Scientist: The target is a DUF982 domain-containing protein from Hyphomicrobiales: MWFQPPVSVMTDKPGLSISISSVERAAEQLLTWQESGPKWRLAVAACLDALGGKGTPDQARAAFVDAAKECGMWLGG

The starting nanobody, numbered sequentially along its chain, is: EVQLVESGGGVVQPGGSLRLSCAASGFTFSNYLMSWVRQAPGKGPEWVSSITKDGSFTLYADSVKGRFTISRDNSKNTLYLQMNSLRPEDTALYYCARDFVRLLLGEESYSSQGTLVTVSS

Modelled complex:
């Protein structure tokens, strides 16, 4: 399930970032982060809602951005 | 090597109950969000439920909410799914998953054979 614009986030490798353009890849990325905050929980729920057909990719994208900012991984988008 | 072994499936009548178990080994179970995924005959994988690593937060697909309860026992490296008020549409192979997204994307094979739940009169 695609969304735009892509969200840019940091990786654990210095100088490397990745662009996330789909709900599935956003969910995969969330699973690599430590479970620590309410925005992370909301982002996982929003991704699962979109995959189950009751949420939209844009809702999942917005929640993913909030989670990335919460854990300090957000770079743009 | 990561191993997940499901059990507890069977044949039940509509309205019945089953409790599934998943024994985990080969990784630090308590560090991971865990999920149940099911696959009905002729259908793609469907996410069912997830639970955070400390068990403090649970999520359910709408199709099972109020009927299924996910739980975990980190001291026994075991994930559970209590299934109540079972319906024929719950018939599927049930798998536990550490990374349910890769299973849904088809980028990872099921690590086990799953446990078959058949709801039939």
């Amino acid at each position: 399930m695609w969304f735009q614009p892509p969200v840019s986030v940091m990786t654990d490798k210095p100088g490397l970032s990745i662009s996330i353009s789909s709900v599935e890849r956003a969910a995969e990325q969330l699973l690599t982060w430590q479970e620590s905050g309410p925005k992370w929980r909301l982002a996982v729920a929003a991704c699962l809602d979109a995959l189950g057909g009751k949420g939209t990719p844009d809702q999942a994208r917005a929640a993913f951005v909030d989670a990335a900012k919460e854990c300090g991984m957000w770079l743009g988008g | 090597e990561v191993q997940l072994v499901e059990s507890g499936g069977g044949v039940v009548q509509p309205g019945g109950s089953l409790r599934l178990s998943c024994a985990a080994s080969g990784f630090t179970f308590s560090n991971y969000l865990m999920s149940w995924v099911r696959q009905a005959p002729g259908k793609g994988p469907e996410w069912v439920s997830s639970i955070t690593k400390d068990g403090s937060f649970t999520l359910y697909a709408d199709s099972v909410k109020g009927r299924f309860t996910i739980s975990r026992d980190n001291s026994k490296n075991t994930l559970y799914l209590q299934m109540n008020s079972l319906r024929p549409e719950d018939t599927a192979l049930y798998y536990c998953a550490r990374d349910f997204v890769r299973l849904l994307l088809g980028e990872e094979s099921y690590s086990s054979q799953g446990t078959l739940v058949t709801v039939s009169s």

Colleague: All structures and binding effects here are computed predictions, not measurements.

Scientist: The first variant combines L33D and L59F. Binder L33 rests against target L31, and binder L59 against target V44, A45 and L48. What happens?

Colleague: The modelled interaction gets weaker, so the starting design stays as the reference. The variant has no reliable pose. A charge beside target L31 may be costly, or the larger ring may fit poorly, but the two effects can't be separated.

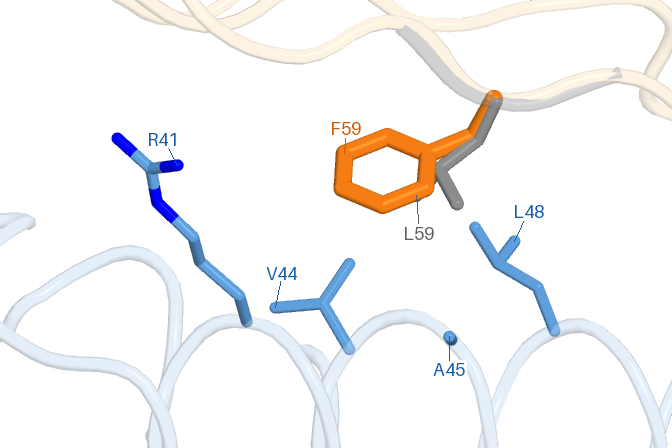
L59F overlaid on the earlier pose near target R41, V44, A45 and L48, with the old side chain gray, the new one orange and target residues blue. In every panel, a dashed line is a polar contact in that particular model; the description keeps to bonds found in a majority of the models.

Scientist: What about T52Y, S56N and F100G together? Binder T52 touches target E35 and W40, S56 hydrogen-bonds to target R41, and F100 lies against target L31 and L48.

Colleague: Predicted binding weakens, and the substitutions are dropped. The placement is too uncertain to read new contacts. Glycine removes a whole hydrophobic side chain, which plausibly hurts, though either of the other changes could contribute.

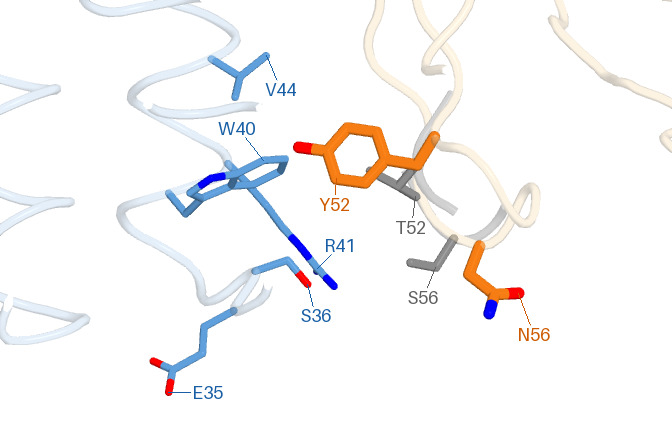
T52Y and S56N with target E35, S36, W40, R41 and V44.

Scientist: Next come L33F, T52D and E107R. L33 touches target L31, and T52 target E35 and W40. Binder E107 forms a salt bridge with target R25 but sits near the like-charged target E28.

Colleague: The modelled interaction gets stronger, and this becomes the reference. F33 reaches target L31, W40 and V44, D52 hydrogen-bonds to target S36, and R107 has no lasting partner. Binder K53 trades its contacts with target E35 for a hydrogen bond to the backbone of target Q34. Binder F57 gains target W40, while binder L59 loses target L48. The ring at 33 probably fills a hydrophobic patch more fully, although no single substitution can take the credit.

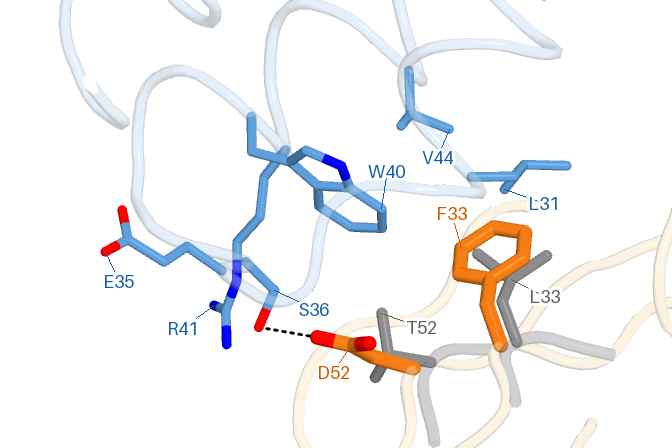
L33F and T52D with target L31, E35, S36, W40, R41 and V44.

Scientist: Suppose F33D is paired with V101W. F33 covers target L31, W40 and V44, while binder V101 sits against target E24, A27 and E28.

Colleague: The computed interaction is far weaker, with no dependable pose, and the reference stands. Both variants with aspartate at 33 fare badly, suggesting that this nonpolar patch disfavors charge. Each carries a second change, though, and here tryptophan may be too bulky.

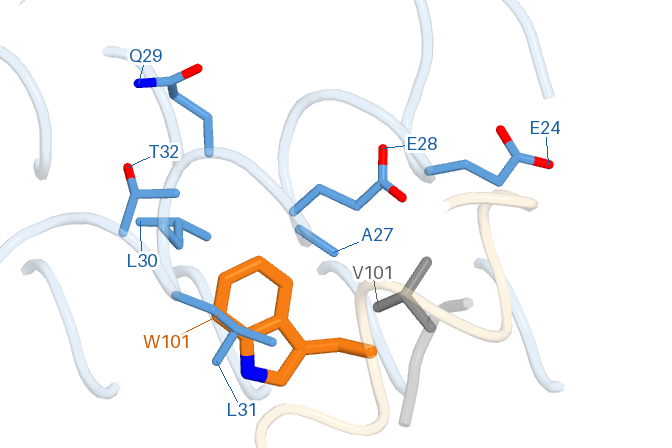
V101W overlaid on the earlier pose, with target E24, A27, E28, Q29, L30, L31 and T32.

Scientist: And reverting with F33L and D52T? That replaces the ring on target L31, W40 and V44, and the aspartate bonded to target S36.

Colleague: That weakens the modelled interaction, so F33 and D52 stay. No trustworthy pose emerges, but the comparison is informative. This variant differs from the start only by E107R, so that substitution alone doesn't reproduce the earlier gain. F33, D52 or both appear to matter.

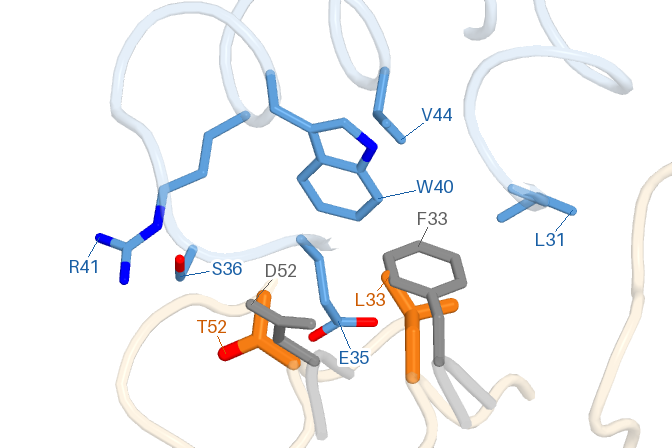
F33L and D52T with target L31, E35, S36, W40, R41 and V44.

Scientist: How do F57Q and L105I fare? Binder F57 leans on target W40 and R41, and binder L105 on target E24.

Colleague: Predicted binding gets much weaker, and neither is kept. The new contacts can't be assigned. Glutamine lacks the flat face that can lie against tryptophan and arginine, a plausible cause, but isoleucine's branching near the backbone could also disturb its loop.

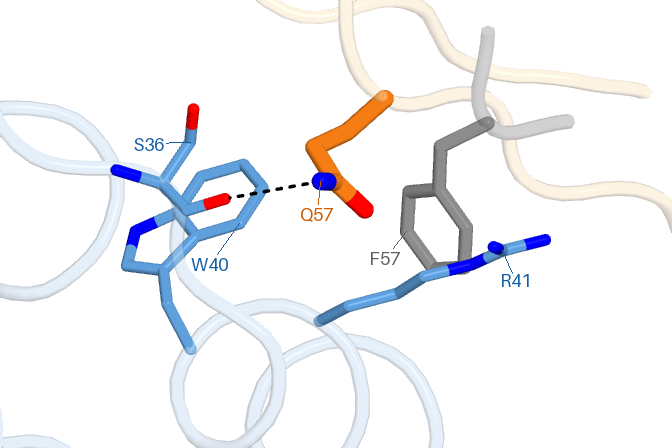
F57Q with target S36, W40 and R41.

Scientist: What does R98I do alone? Binder R98 only grazes target L31.

Colleague: The modelled interaction is essentially unchanged, and the reference keeps R98. Isoleucine also just brushes target L31. With so little contact, the position apparently accepts either a charged or a nonpolar side chain.

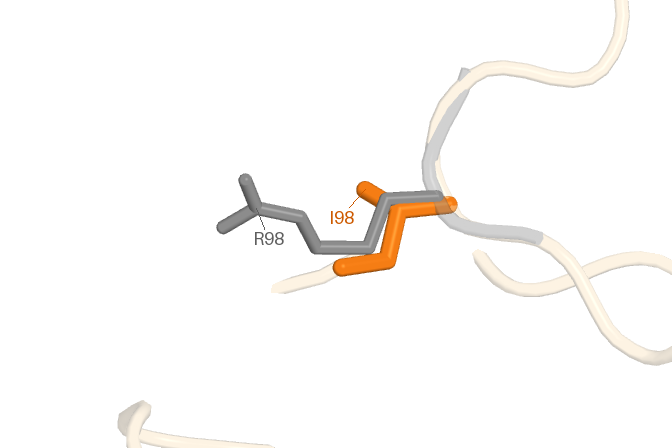
R98I, with no target residue close enough to be drawn.

Scientist: Then R102H, where the binder's arginine makes a salt bridge with target E28?

Colleague: Predicted strength stays about level, and R102 is retained. Histidine makes no persistent contact with the target, so the bridge seems to be worth little. That can happen when pairing two charges barely repays the cost of taking water away from them.

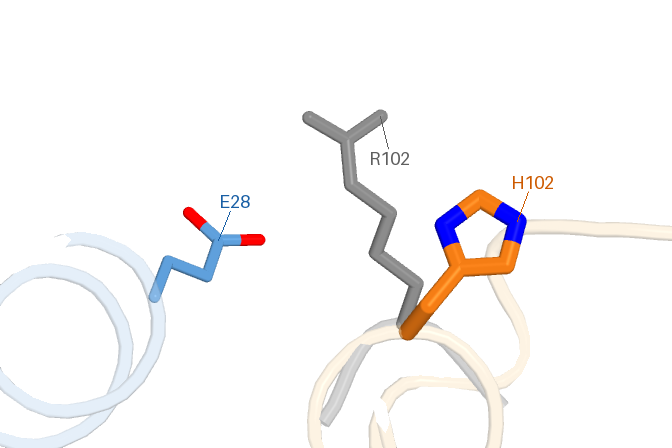
R102H with target E28.

Scientist: Binder D52 hydrogen-bonds to S36 in a target loop. What comes of D52A?

Colleague: A weaker modelled interaction, so aspartate stays. Alanine only skims target E35, the bond to S36 is gone, and binder K53 also loses its bond to the backbone of target Q34. This single substitution suggests that D52 both grips the loop and helps position its neighbor.

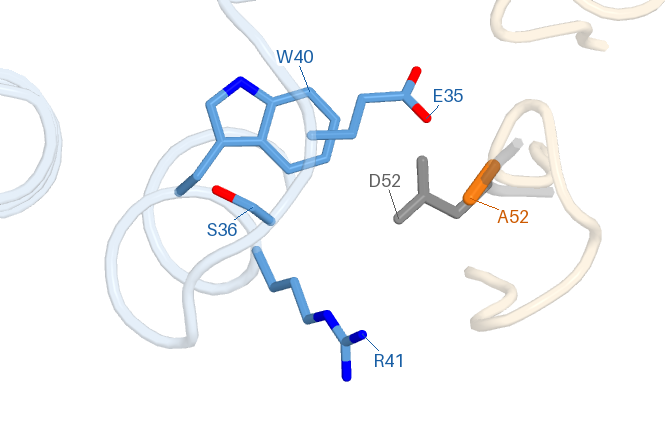
D52A with target E35, S36, W40 and R41.

Scientist: What about E108K? Binder E108 has no stable contact with the target.

Colleague: The predicted interaction strengthens, and K108 joins the reference. Lysine has no stable contact either, and the bridge from binder R102 to target E28 disappears, so the contacts don't explain the gain. A more positive binder loop might suit the acidic target E24 and E28 at a distance, but that is conjecture.

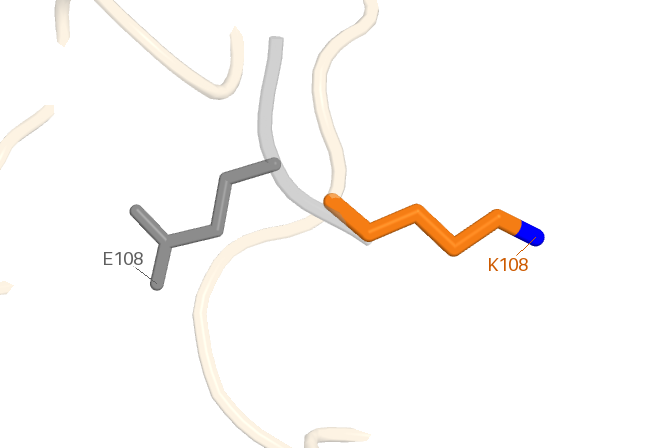
E108K, with no target residue near enough to be shown.

Scientist: Now take D52W with F57W. In this reference, D52 bonds to target S36 and F57 rests on target R41.

Colleague: Together they weaken the computed interaction and are set aside. W52 lies against target S36 and W40, and W57 against target W40, R41 and V44. The hydrogen bond at 52 is lost, as is the one from binder S56 to target R41. Binder D99 no longer sits near the like-charged target E28, but that relief and the extra packing apparently fail to make up for the polar bonds.

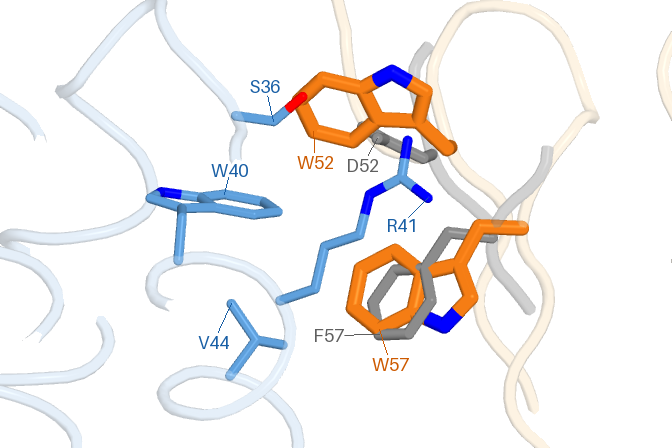
D52W and F57W with target S36, W40, R41 and V44.

Scientist: And K53T with V101T? K53 bonds to the backbone of target Q34, and V101 contacts target E24, A27 and E28.

Colleague: Modelled binding is weaker, leaving the reference as it is. T53 has no steady partner and T101 keeps only target A27, although binder D99 now touches target L31. Threonine is probably too short to replace lysine, and at 101 it puts a hydroxyl where valine offers a methyl. Either could account for the loss.

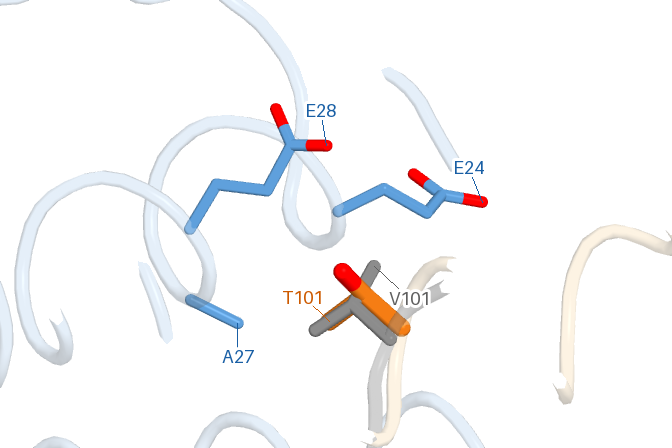
V101T with target E24, A27 and E28.

Scientist: Binder S50 makes only glancing contact with target L48. How does S50R do?

Colleague: The modelled interaction gets far weaker, so serine remains. No convincing pose is found. A long, charged side chain probably has no room beside the hydrophobic target L48. A residue with little contact may still need to be small.

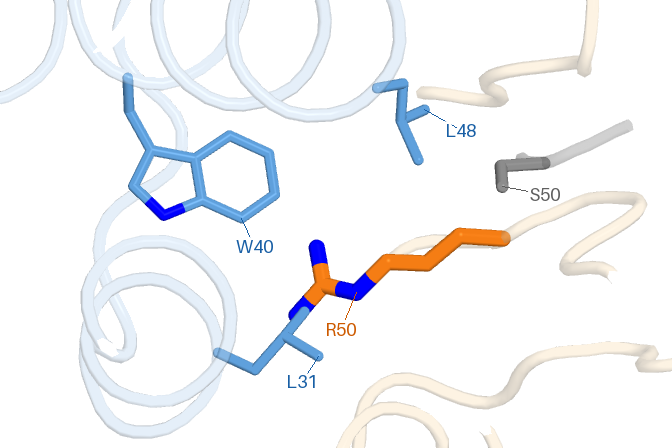
S50R with target L31, W40 and L48.

Scientist: What if D52R replaces the aspartate that bonds to target S36?

Colleague: Predicted binding weakens sharply, and D52 is kept. There is no reliable arrangement to inspect, but arginine is much longer and might be repelled by target R41. Since the alanine and tryptophan variants also lose ground, a short hydrogen-bond acceptor seems to suit this spot.

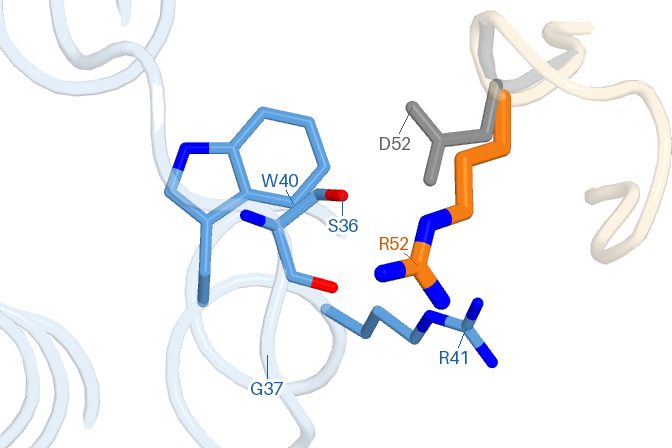
D52R overlaid on the earlier pose, with target S36, G37, W40 and R41.

Scientist: Consider R98I again, now with V101Y. R98 grazes target L31, and V101 sits on target E24, A27 and E28.

Colleague: This pair makes the modelled interaction stronger, and both enter the reference. I98 still hardly touches target L31, whereas Y101 keeps valine's contacts and adds L31. Binder F100 gains target A27 and L51, binder R102 regains its bridge to target E28, and binder D99 is no longer close to that glutamate. R98I alone makes little difference on an earlier reference, so tyrosine is the likelier cause, though the two may cooperate. Its ring presumably covers more of the helix surface.

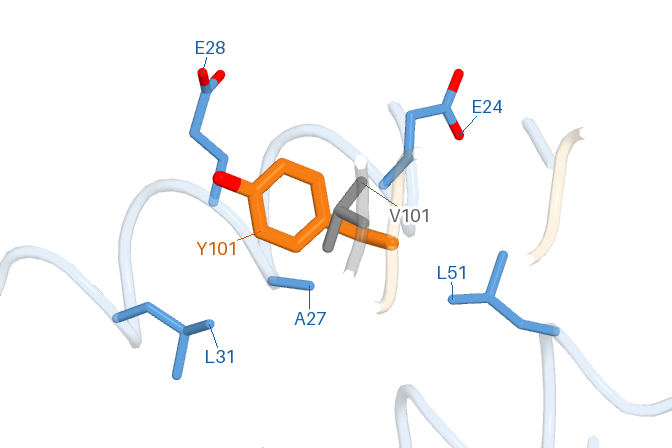
V101Y with target E24, A27, E28, L31 and L51.

Scientist: And F100S? Binder F100 now touches target A27, L31, V44, L48 and L51.

Colleague: The computed interaction becomes much weaker, so F100 stays. The variant can't be placed with confidence. Serine is small and polar, and probably leaves the middle of the hydrophobic patch unfilled, which also fits the loss in the variant containing F100G.

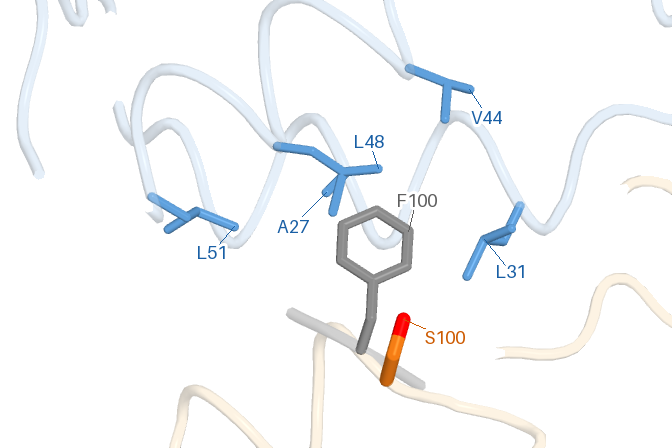
F100S with target A27, L31, V44, L48 and L51.

Scientist: Which design comes out best overall?

Colleague: The one carrying L33F, T52D, R98I, V101Y, E107R and E108K. Its modelled interaction is far stronger than the starting design's, and its interface is predicted with confidence. Its sequence is: EVQLVESGGGVVQPGGSLRLSCAASGFTFSNYFMSWVRQAPGKGPEWVSSIDKDGSFTLYADSVKGRFTISRDNSKNTLYLQMNSLRPEDTALYYCAIDFYRLLLGRKSYSSQGTLVTVSS

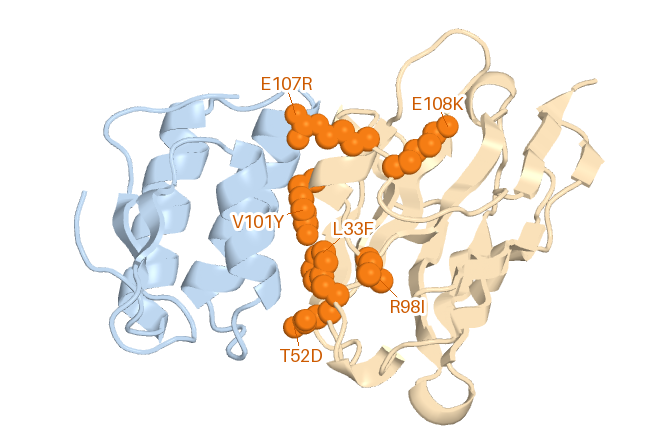
The whole final complex, with the target pale blue, the binder pale orange and side chains that differ from the start as orange spheres.

Scientist: So what does this target want from a binder?

Colleague: The predictions favor aromatic rings on its helical face. Binder F100 sits among target A27, L31, V44, L48 and L51, with F33 on target L31, W40 and V44, and Y101 along target E24, A27, E28 and L31. Binder F57 covers target W40 and R41. The evidence is most direct for F100, since the others change only in combinations.

Beside that patch, they favor short polar side chains: D52 bonded to target S36 and, less certainly, S56 bonded to target R41. Lysine is preferred to glutamate at binder position 108 for unclear reasons, while position 98 and the R102 salt bridge seem to matter little.

They disfavor shrinking F100, placing arginine at 50 or 52, and giving up the hydrogen bond at 52, even for more packing. Aspartate at 33, facing the hydrophobic patch, is probably also best avoided.